The target is a peptidase A2 domain-containing protein from Paenibacillaceae.

Target sequence: MNLELINGLPFISVKVTFRDQEITLNNVLIDTGSAGTIFKAELLRSIGVYPEANDYTCAIRGIGGSEVVFFKTINTIEIEEIQLNHFEIEVGEMNYGFPINGILGFDFMQQAGIIIDTKNLEIHHNQ

Starting antibody Fv, with heavy (HC) and light (LC) chains each numbered sequentially: VH: EVQLVESGGGLVKPGGSLKLSCAASGFTLSDYFMSWVRQTPEKRLEWVAMIRRSPTIKYYPDSVKGRFTISRDNAKNTLYLQMSSLRSEDTAMYYCARNSGRRGLEYWGQGTLVTVSS VL: DIQMTQSPASQSASLGESVTITCLASQTILDFLAWYQQKPGKSPQLLIYAADNLLDGVPSRFSGSGSGTKFSFKISSLQAEDFVSYYCQQSFGFLITFGGGTKLEIK

Here is the predicted structure of the unmutated complex.
Amino acid sequence: MNLELINGLPFISVKVTFRDQEITLNNVLIDTGSAGTIFKAELLRSIGVYPEANDYTCAIRGIGGSEVVFFKTINTIEIEEIQLNHFEIEVGEMNYGFPINGILGFDFMQQAGIIIDTKNLEIHHNQ
Amino acid sequence: EVQLVESGGGLVKPGGSLKLSCAASGFTLSDYFMSWVRQTPEKRLEWVAMIRRSPTIKYYPDSVKGRFTISRDNAKNTLYLQMSSLRSEDTAMYYCARNSGRRGLEYWGQGTLVTVSS
Amino acid sequence: DIQMTQSPASQSASLGESVTITCLASQTILDFLAWYQQKPGKSPQLLIYAADNLLDGVPSRFSGSGSGTKFSFKISSLQAEDFVSYYCQQSFGFLITFGGGTKLEIK
């Protein structure tokens, strides 16, 4: 599967399923420097993702400084053929002044066994 | 009913090791962020570890980083704190707590005492 | 690290009086501040989260206020059971810190 370079950075599309609804998010940055995976709150509202009383909420450090996020366990997260179930994500406003809808972090890559071929702009699944 | 029960405390010599356990009941431990907090003889509260729902993401203050490891066993619904290279300043009552970030530490165990003494 | 400076370290007061405890953060923590009560021989108990939200079952004589770097905790009309210890705690990021505590003693 192929990465898209936008301003020299690798982007991909990600499908997220929450309860009975799904959304495909484009413009998701692949970032091995991020411990967590975060998606744009505005987009996830369309599939019923909202803060709930027992959700963990904190500030994280990001591109534009500190940002308040809440945490959700989603049913599935998928990039093409690679899928994880019951995966924890961060949800934040992500208003950084350019079109970014999420960051796919090292937590996904480690759990899914991702291999990044930066020369060929490809990602692979370690079987 | 949510309950947290710590165990494994005791007397240990400096440089020694000890593994604490926190048995959770009334909720599924892996659905929550969990923390260890200690209270020194001077009654200061010090956070010492946190584990996310993703078990590979853990946080520690500098005072214990490299010496303490938080972990959990989902099948046993049990949280652990592995302590090594123990020092006299690690003497404290150790609590586990369910951590909700902005909502605070709503549920605490009763604690287990660790004494590090020659 | 975000340092929490809690004052006073101890306070004497009489039944029916009001007291205020203050916590100062070394940087802004928005409203990510919690207050705990600790009775002798017991673990801390959460009273207030997000600066001013009382947990269910906490008496209305307890209140919290503040945002940014300065926070206050007030007990109105002190009862006998209130003469115990109190702690503030910031939860702004993943690294948690507590104030030094305040022991409230009956005069």

All structures here are computed, and each substitution's effect is inferred from those predictions rather than measured.

Problem: Is a mutant with HC p.Phe33His and LC p.Phe94Leu likely to gain or lose affinity?

Solution: It is predicted to lose a great deal. HC Phe33 rests against target Tyr56, Phe71 and Glu88, and LC Phe94 against target Tyr56, Cys58, Ile60 and Phe71. The mutant yields no reliable complex, perhaps because smaller side chains cover this aromatic patch poorly.

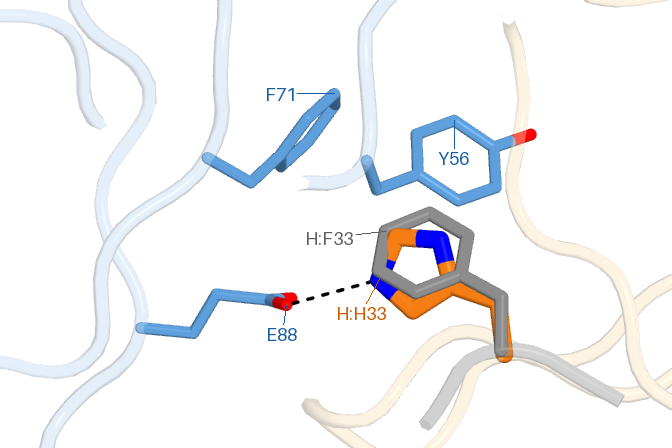
HC p.Phe33His beside target Tyr56, Phe71 and Glu88, with the old side chain gray, the new one orange and target residues blue. In every panel, a dashed line is a polar contact in that particular model; some don't hold up in repeat predictions, and the text doesn't count them.

Problem: If HC p.Phe33Glu and HC p.Arg102Tyr were made, would binding suffer?

Solution: Yes, badly, the prediction says, and no dependable pose emerges. Glutamate would bring negative charge close to target Glu88, a plausible cause. HC Arg102, whose backbone hydrogen-bonds to that of target Thr57, changes too, so the blame cannot be assigned.

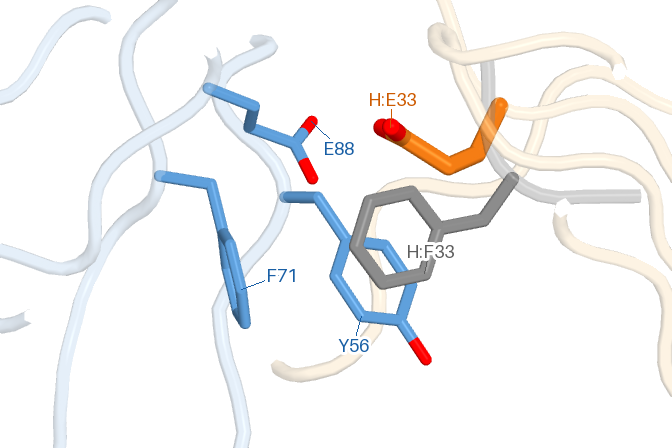
HC p.Phe33Glu with target Tyr56, Phe71 and Glu88.

Problem: After HC p.Arg52Ser, does the antibody bind more or less avidly?

Solution: Less avidly, as modelled. In CDR-H2, Arg52 lies against target Phe71 and forms salt bridges with target Glu88 and Glu90. Serine manages only a hydrogen bond to Glu88, suggesting that this acidic spot needs arginine's reach and charge.

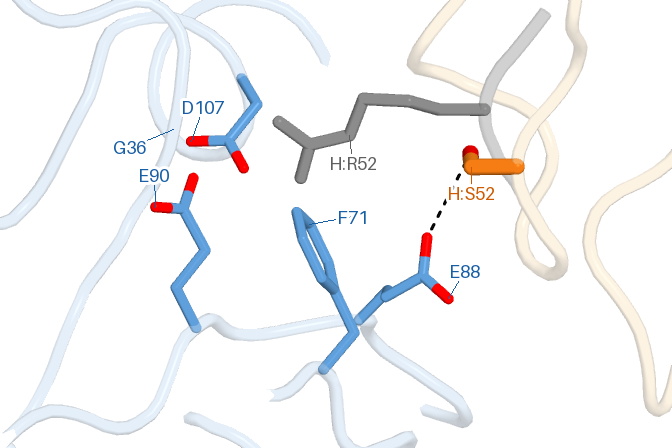
HC p.Arg52Ser near target Phe71, Glu88 and Glu90.

Problem: If you tried HC p.Ser54Asp with HC p.Ile57Leu, what would you anticipate?

Solution: A steep predicted decline, with no credible pose. HC Ser54 hydrogen-bonds to target Gln111, and HC Ile57 touches target Asp107. Aspartate may be repelled by the acidic surroundings, though leucine's different branching could also matter.

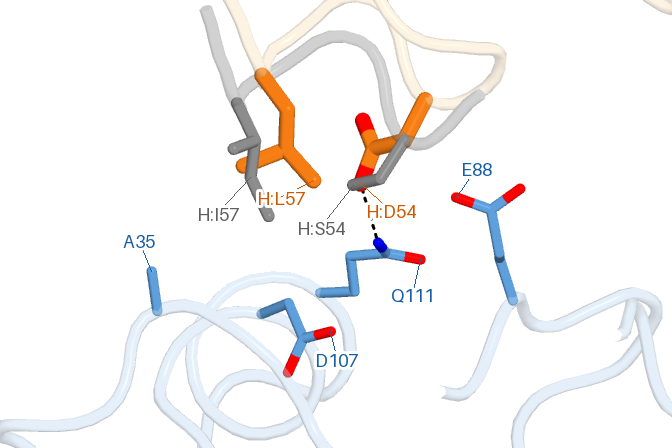
HC p.Ser54Asp and p.Ile57Leu among target Ala35, Glu88, Asp107 and Gln111.

Problem: Are HC p.Met50Val and HC p.Arg53Tyr together likely to raise or lower affinity?

Solution: They are predicted to raise it, and this mutant becomes the working design. Valine gives up methionine's contact with target Tyr56. HC Tyr53 loses arginine's salt bridge to target Glu88 but hydrogen-bonds to it through the backbone. It also bonds to the backbone of target Tyr56, rather than Phe71, and lies along target Phe71, Lys72 and Glu88. That broad fit may compensate, although neither substitution is tested alone.

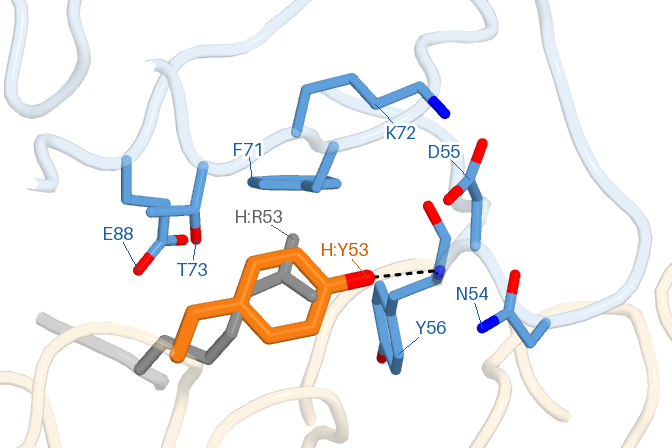
HC p.Arg53Tyr with target Tyr56, Phe71, Lys72 and Glu88.

Problem: Would HC p.Ser54Tyr harm binding?

Solution: Yes, binding is expected to suffer. In the working design, HC Ser54 nestles against target Glu88 and makes a backbone hydrogen bond to it. Tyrosine trades these for contact with target Gln111, so the ring is probably too bulky to sit where serine does.

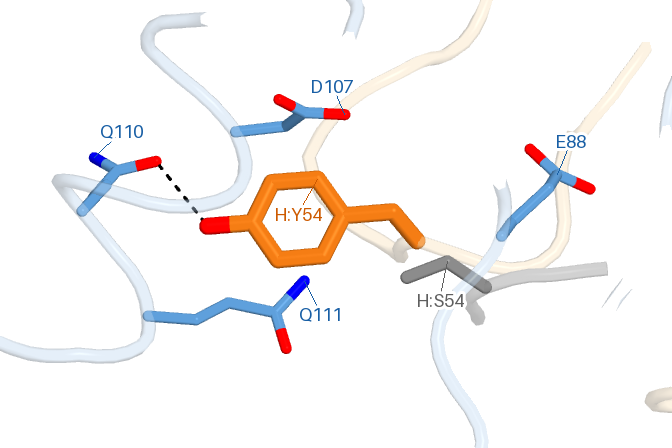
HC p.Ser54Tyr near target Glu88 and Gln111.

Problem: With HC p.Tyr32Trp and HC p.Phe33Gln, is binding more or less avid?

Solution: Far less avid, the prediction suggests, with no settled pose. In CDR-H1, Tyr32 meets target Asn54, while Phe33 meets target Tyr56 and Phe71. Polar glutamine seems a poor partner for those rings, but the larger tryptophan may contribute.

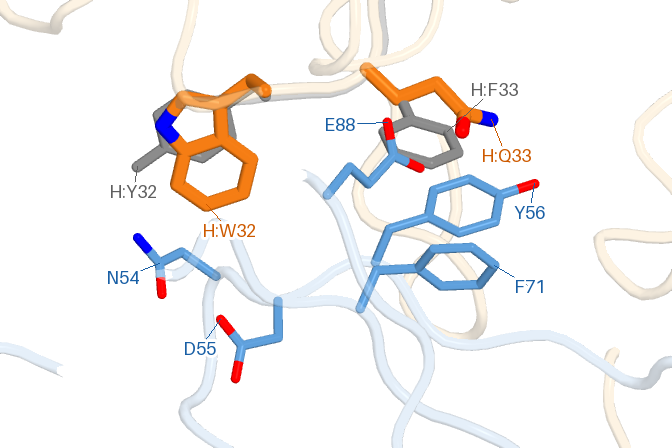
HC p.Tyr32Trp and p.Phe33Gln overlaid on the working design's pose, beside target Asn54, Tyr56 and Phe71.

Problem: What would you expect from HC p.Phe33Tyr plus HC p.Gly101Ser?

Solution: A large computed decline, without a trustworthy pose. Each substitution adds a hydroxyl near target Tyr56, which HC Phe33 presses against and HC Gly101 only grazes. Either could crowd the interface.

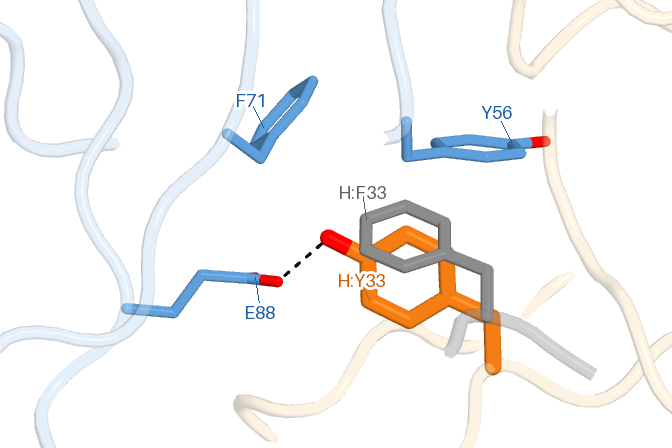
HC p.Phe33Tyr with target Tyr56, Phe71 and Glu88.

Problem: Is HC p.Phe33Trp alone likely to gain or lose affinity?

Solution: It is predicted to lose heavily, and no convincing complex forms. Tryptophan remains aromatic, but with its present neighbours it may not fit the space phenylalanine occupies against target Tyr56 and Phe71.

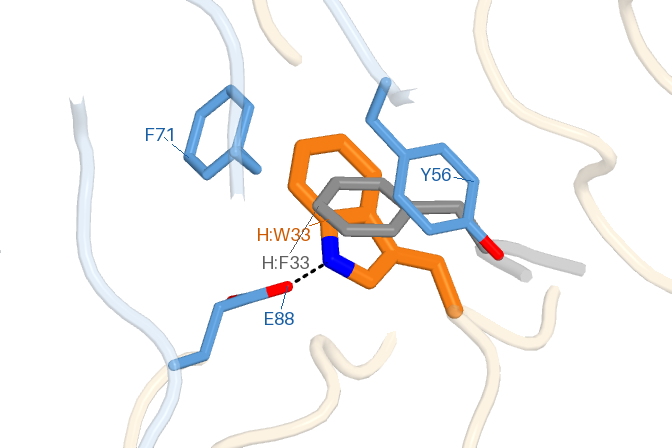
HC p.Phe33Trp beside target Tyr56, Phe71 and Glu88.

Problem: If HC p.Arg52Tyr and LC p.Phe32Ala were made, would binding suffer?

Solution: Yes, severely, as modelled, leaving the pose uncertain. Tyrosine cannot reproduce the salt bridge from HC Arg52 to target Glu88, and alanine removes the LC ring covering target Cys58 and Val68. Both losses plausibly hurt.

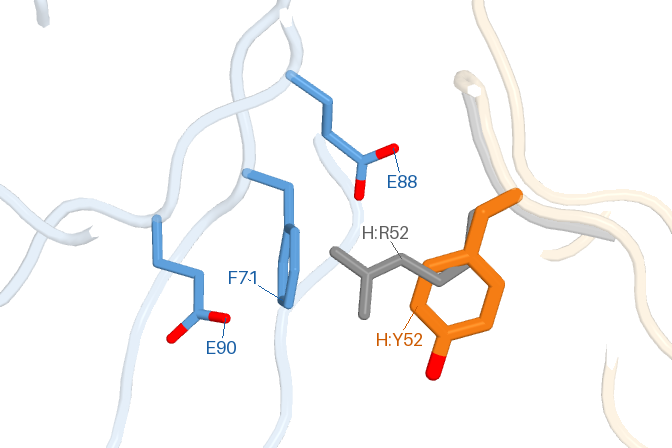
HC p.Arg52Tyr superimposed on the working design's pose, near target Phe71, Glu88 and Glu90.

Problem: After HC p.Gly101Thr, does the antibody bind more or less avidly?

Solution: Much less avidly, by prediction, with no reliable placement. This CDR-H3 glycine only brushes target Tyr56 and Thr57, so lost contacts explain little. There may be no room for a side chain, or the loop may need glycine's flexibility.

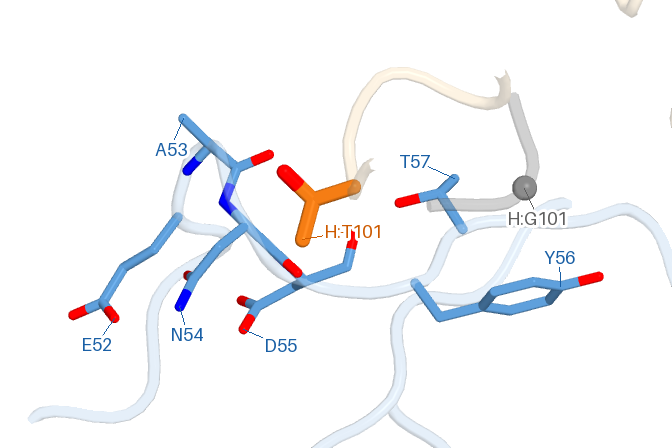
HC p.Gly101Thr laid over the working design's pose, beside target Tyr56 and Thr57.

Problem: What would you anticipate from HC p.Gly101Leu with LC p.Phe92Ile?

Solution: A sharp predicted decline, again without a dependable pose. Leucine adds bulk where threonine already fares poorly. Removing the LC Phe92 ring from target Ala59 may add to the damage.

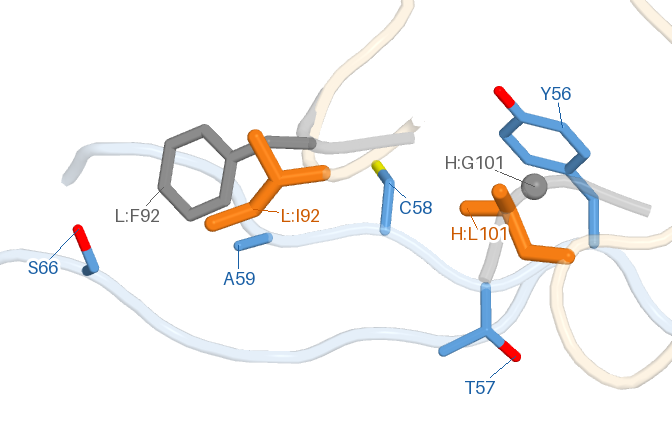
HC p.Gly101Leu and LC p.Phe92Ile near target Tyr56, Thr57 and Ala59.

Problem: Is LC p.Gly93Asp likely to gain or lose affinity?

Solution: It is predicted to gain, making this the working design. The contacts do not explain why. In CDR-L3, glycine's backbone hydrogen bond to target Tyr56 gives way to faint contact with target Tyr56 and Cys58, and HC Tyr53 loses its backbone bond to target Glu88.

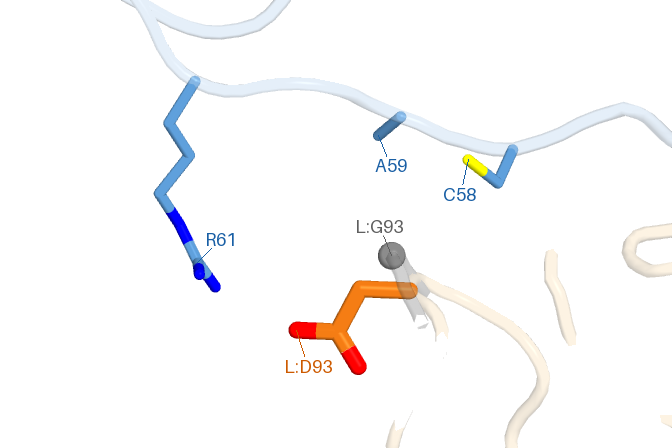
LC p.Gly93Asp with target Cys58, Ala59 and Arg61.

Problem: Would HC p.Phe33Trp combined with LC p.Phe94Leu harm binding?

Solution: Yes, the modelled loss is large. The pose shifts, and HC Trp33 keeps phenylalanine's contacts while adding hydrogen bonds to target Tyr56 and Glu88. However, LC Leu94 retains only target Cys58, losing Tyr56 and Phe71, and HC Tyr53 also lets go of those residues. Poorer coverage of the aromatic patch may outweigh the new bonds.

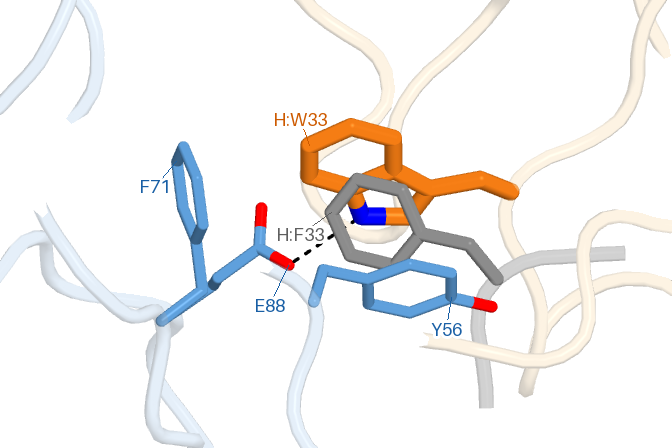
HC p.Phe33Trp among target Tyr56, Phe71 and Glu88.

Problem: After LC p.Phe32Gly and LC p.Asp93Ser, is binding more or less avid?

Solution: Far less avid, the computation indicates. Glycine abandons target Cys58 and Val68, while serine only skims target Tyr56. LC Phe92 also loses its backbone hydrogen bond to target Ala59, and LC Phe94 leaves target Cys58. The light chain's grip seems to loosen, though either substitution could be responsible.

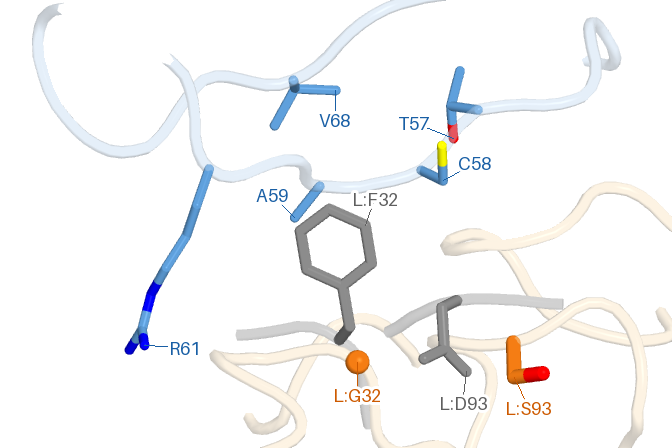
LC p.Phe32Gly and p.Asp93Ser near target Cys58, Ala59 and Val68.

Problem: If you tried HC p.Phe33Trp with HC p.Tyr53Arg, what would you anticipate?

Solution: A predicted improvement, and both substitutions are kept. In a shifted pose, HC Trp33 covers target Tyr56, Cys58 and Phe71 and hydrogen-bonds to Tyr56 and Glu88. HC Arg53 gives up tyrosine's contacts with target Phe71 and Lys72 but restores the Glu88 salt bridge, while HC Arg52 regains target Glu90. Since both tryptophan mutants with HC Tyr53 fare badly, flexible arginine may help accommodate the larger ring.

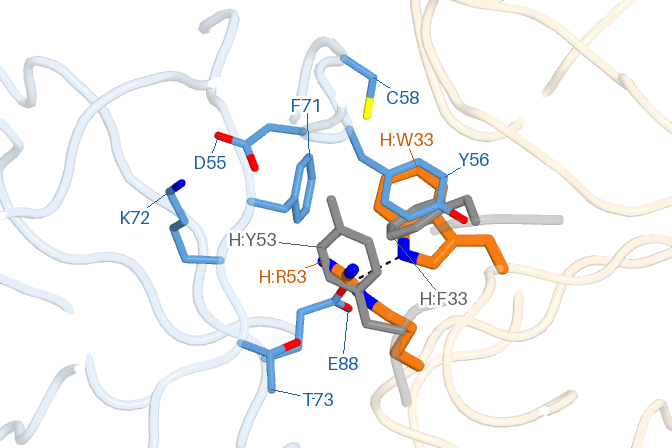
HC p.Phe33Trp and p.Tyr53Arg with target Tyr56, Cys58, Phe71 and Glu88.

This last mutant is the best overall, with a confidently modelled interface and far better predicted binding than the start. It carries HC p.Phe33Trp, HC p.Met50Val and LC p.Gly93Asp.

Final sequences: VH: EVQLVESGGGLVKPGGSLKLSCAASGFTLSDYWMSWVRQTPEKRLEWVAVIRRSPTIKYYPDSVKGRFTISRDNAKNTLYLQMSSLRSEDTAMYYCARNSGRRGLEYWGQGTLVTVSS VL: DIQMTQSPASQSASLGESVTITCLASQTILDFLAWYQQKPGKSPQLLIYAADNLLDGVPSRFSGSGSGTKFSFKISSLQAEDFVSYYCQQSFDFLITFGGGTKLEIK

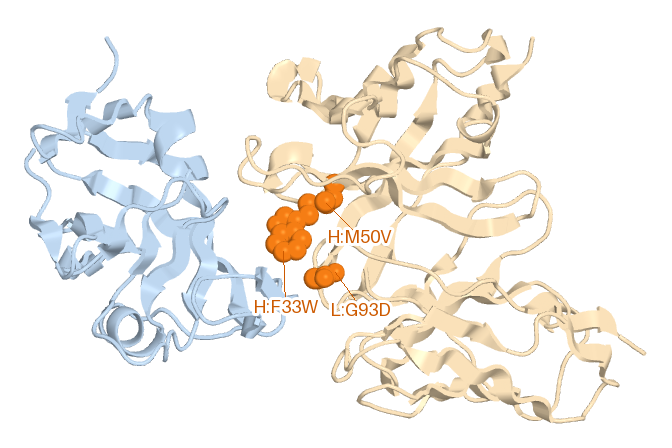
The final complex, with the target pale blue, the binder pale orange and side chains that differ from the start as orange spheres.

The predictions favor aromatic rings at HC 33 and LC 94 over the target's Tyr56, Cys58 and Phe71 patch, and positive charge facing target Glu88 and Glu90, especially from HC Arg52. HC 53 accepts tyrosine or arginine, but tryptophan at HC 33 succeeds only alongside arginine. Backbone hydrogen bonds from HC Arg102 and LC Phe92 hold the target strand at Thr57 and Ala59, and aspartate is preferred to glycine at LC 93.

The predictions disfavor replacing HC Gly101 or putting bulk at HC Ser54. More tentatively, because these changes come only in pairs, they argue against shrinking the phenylalanines at LC 32, 92 and 94 or placing acidic side chains near target Glu88.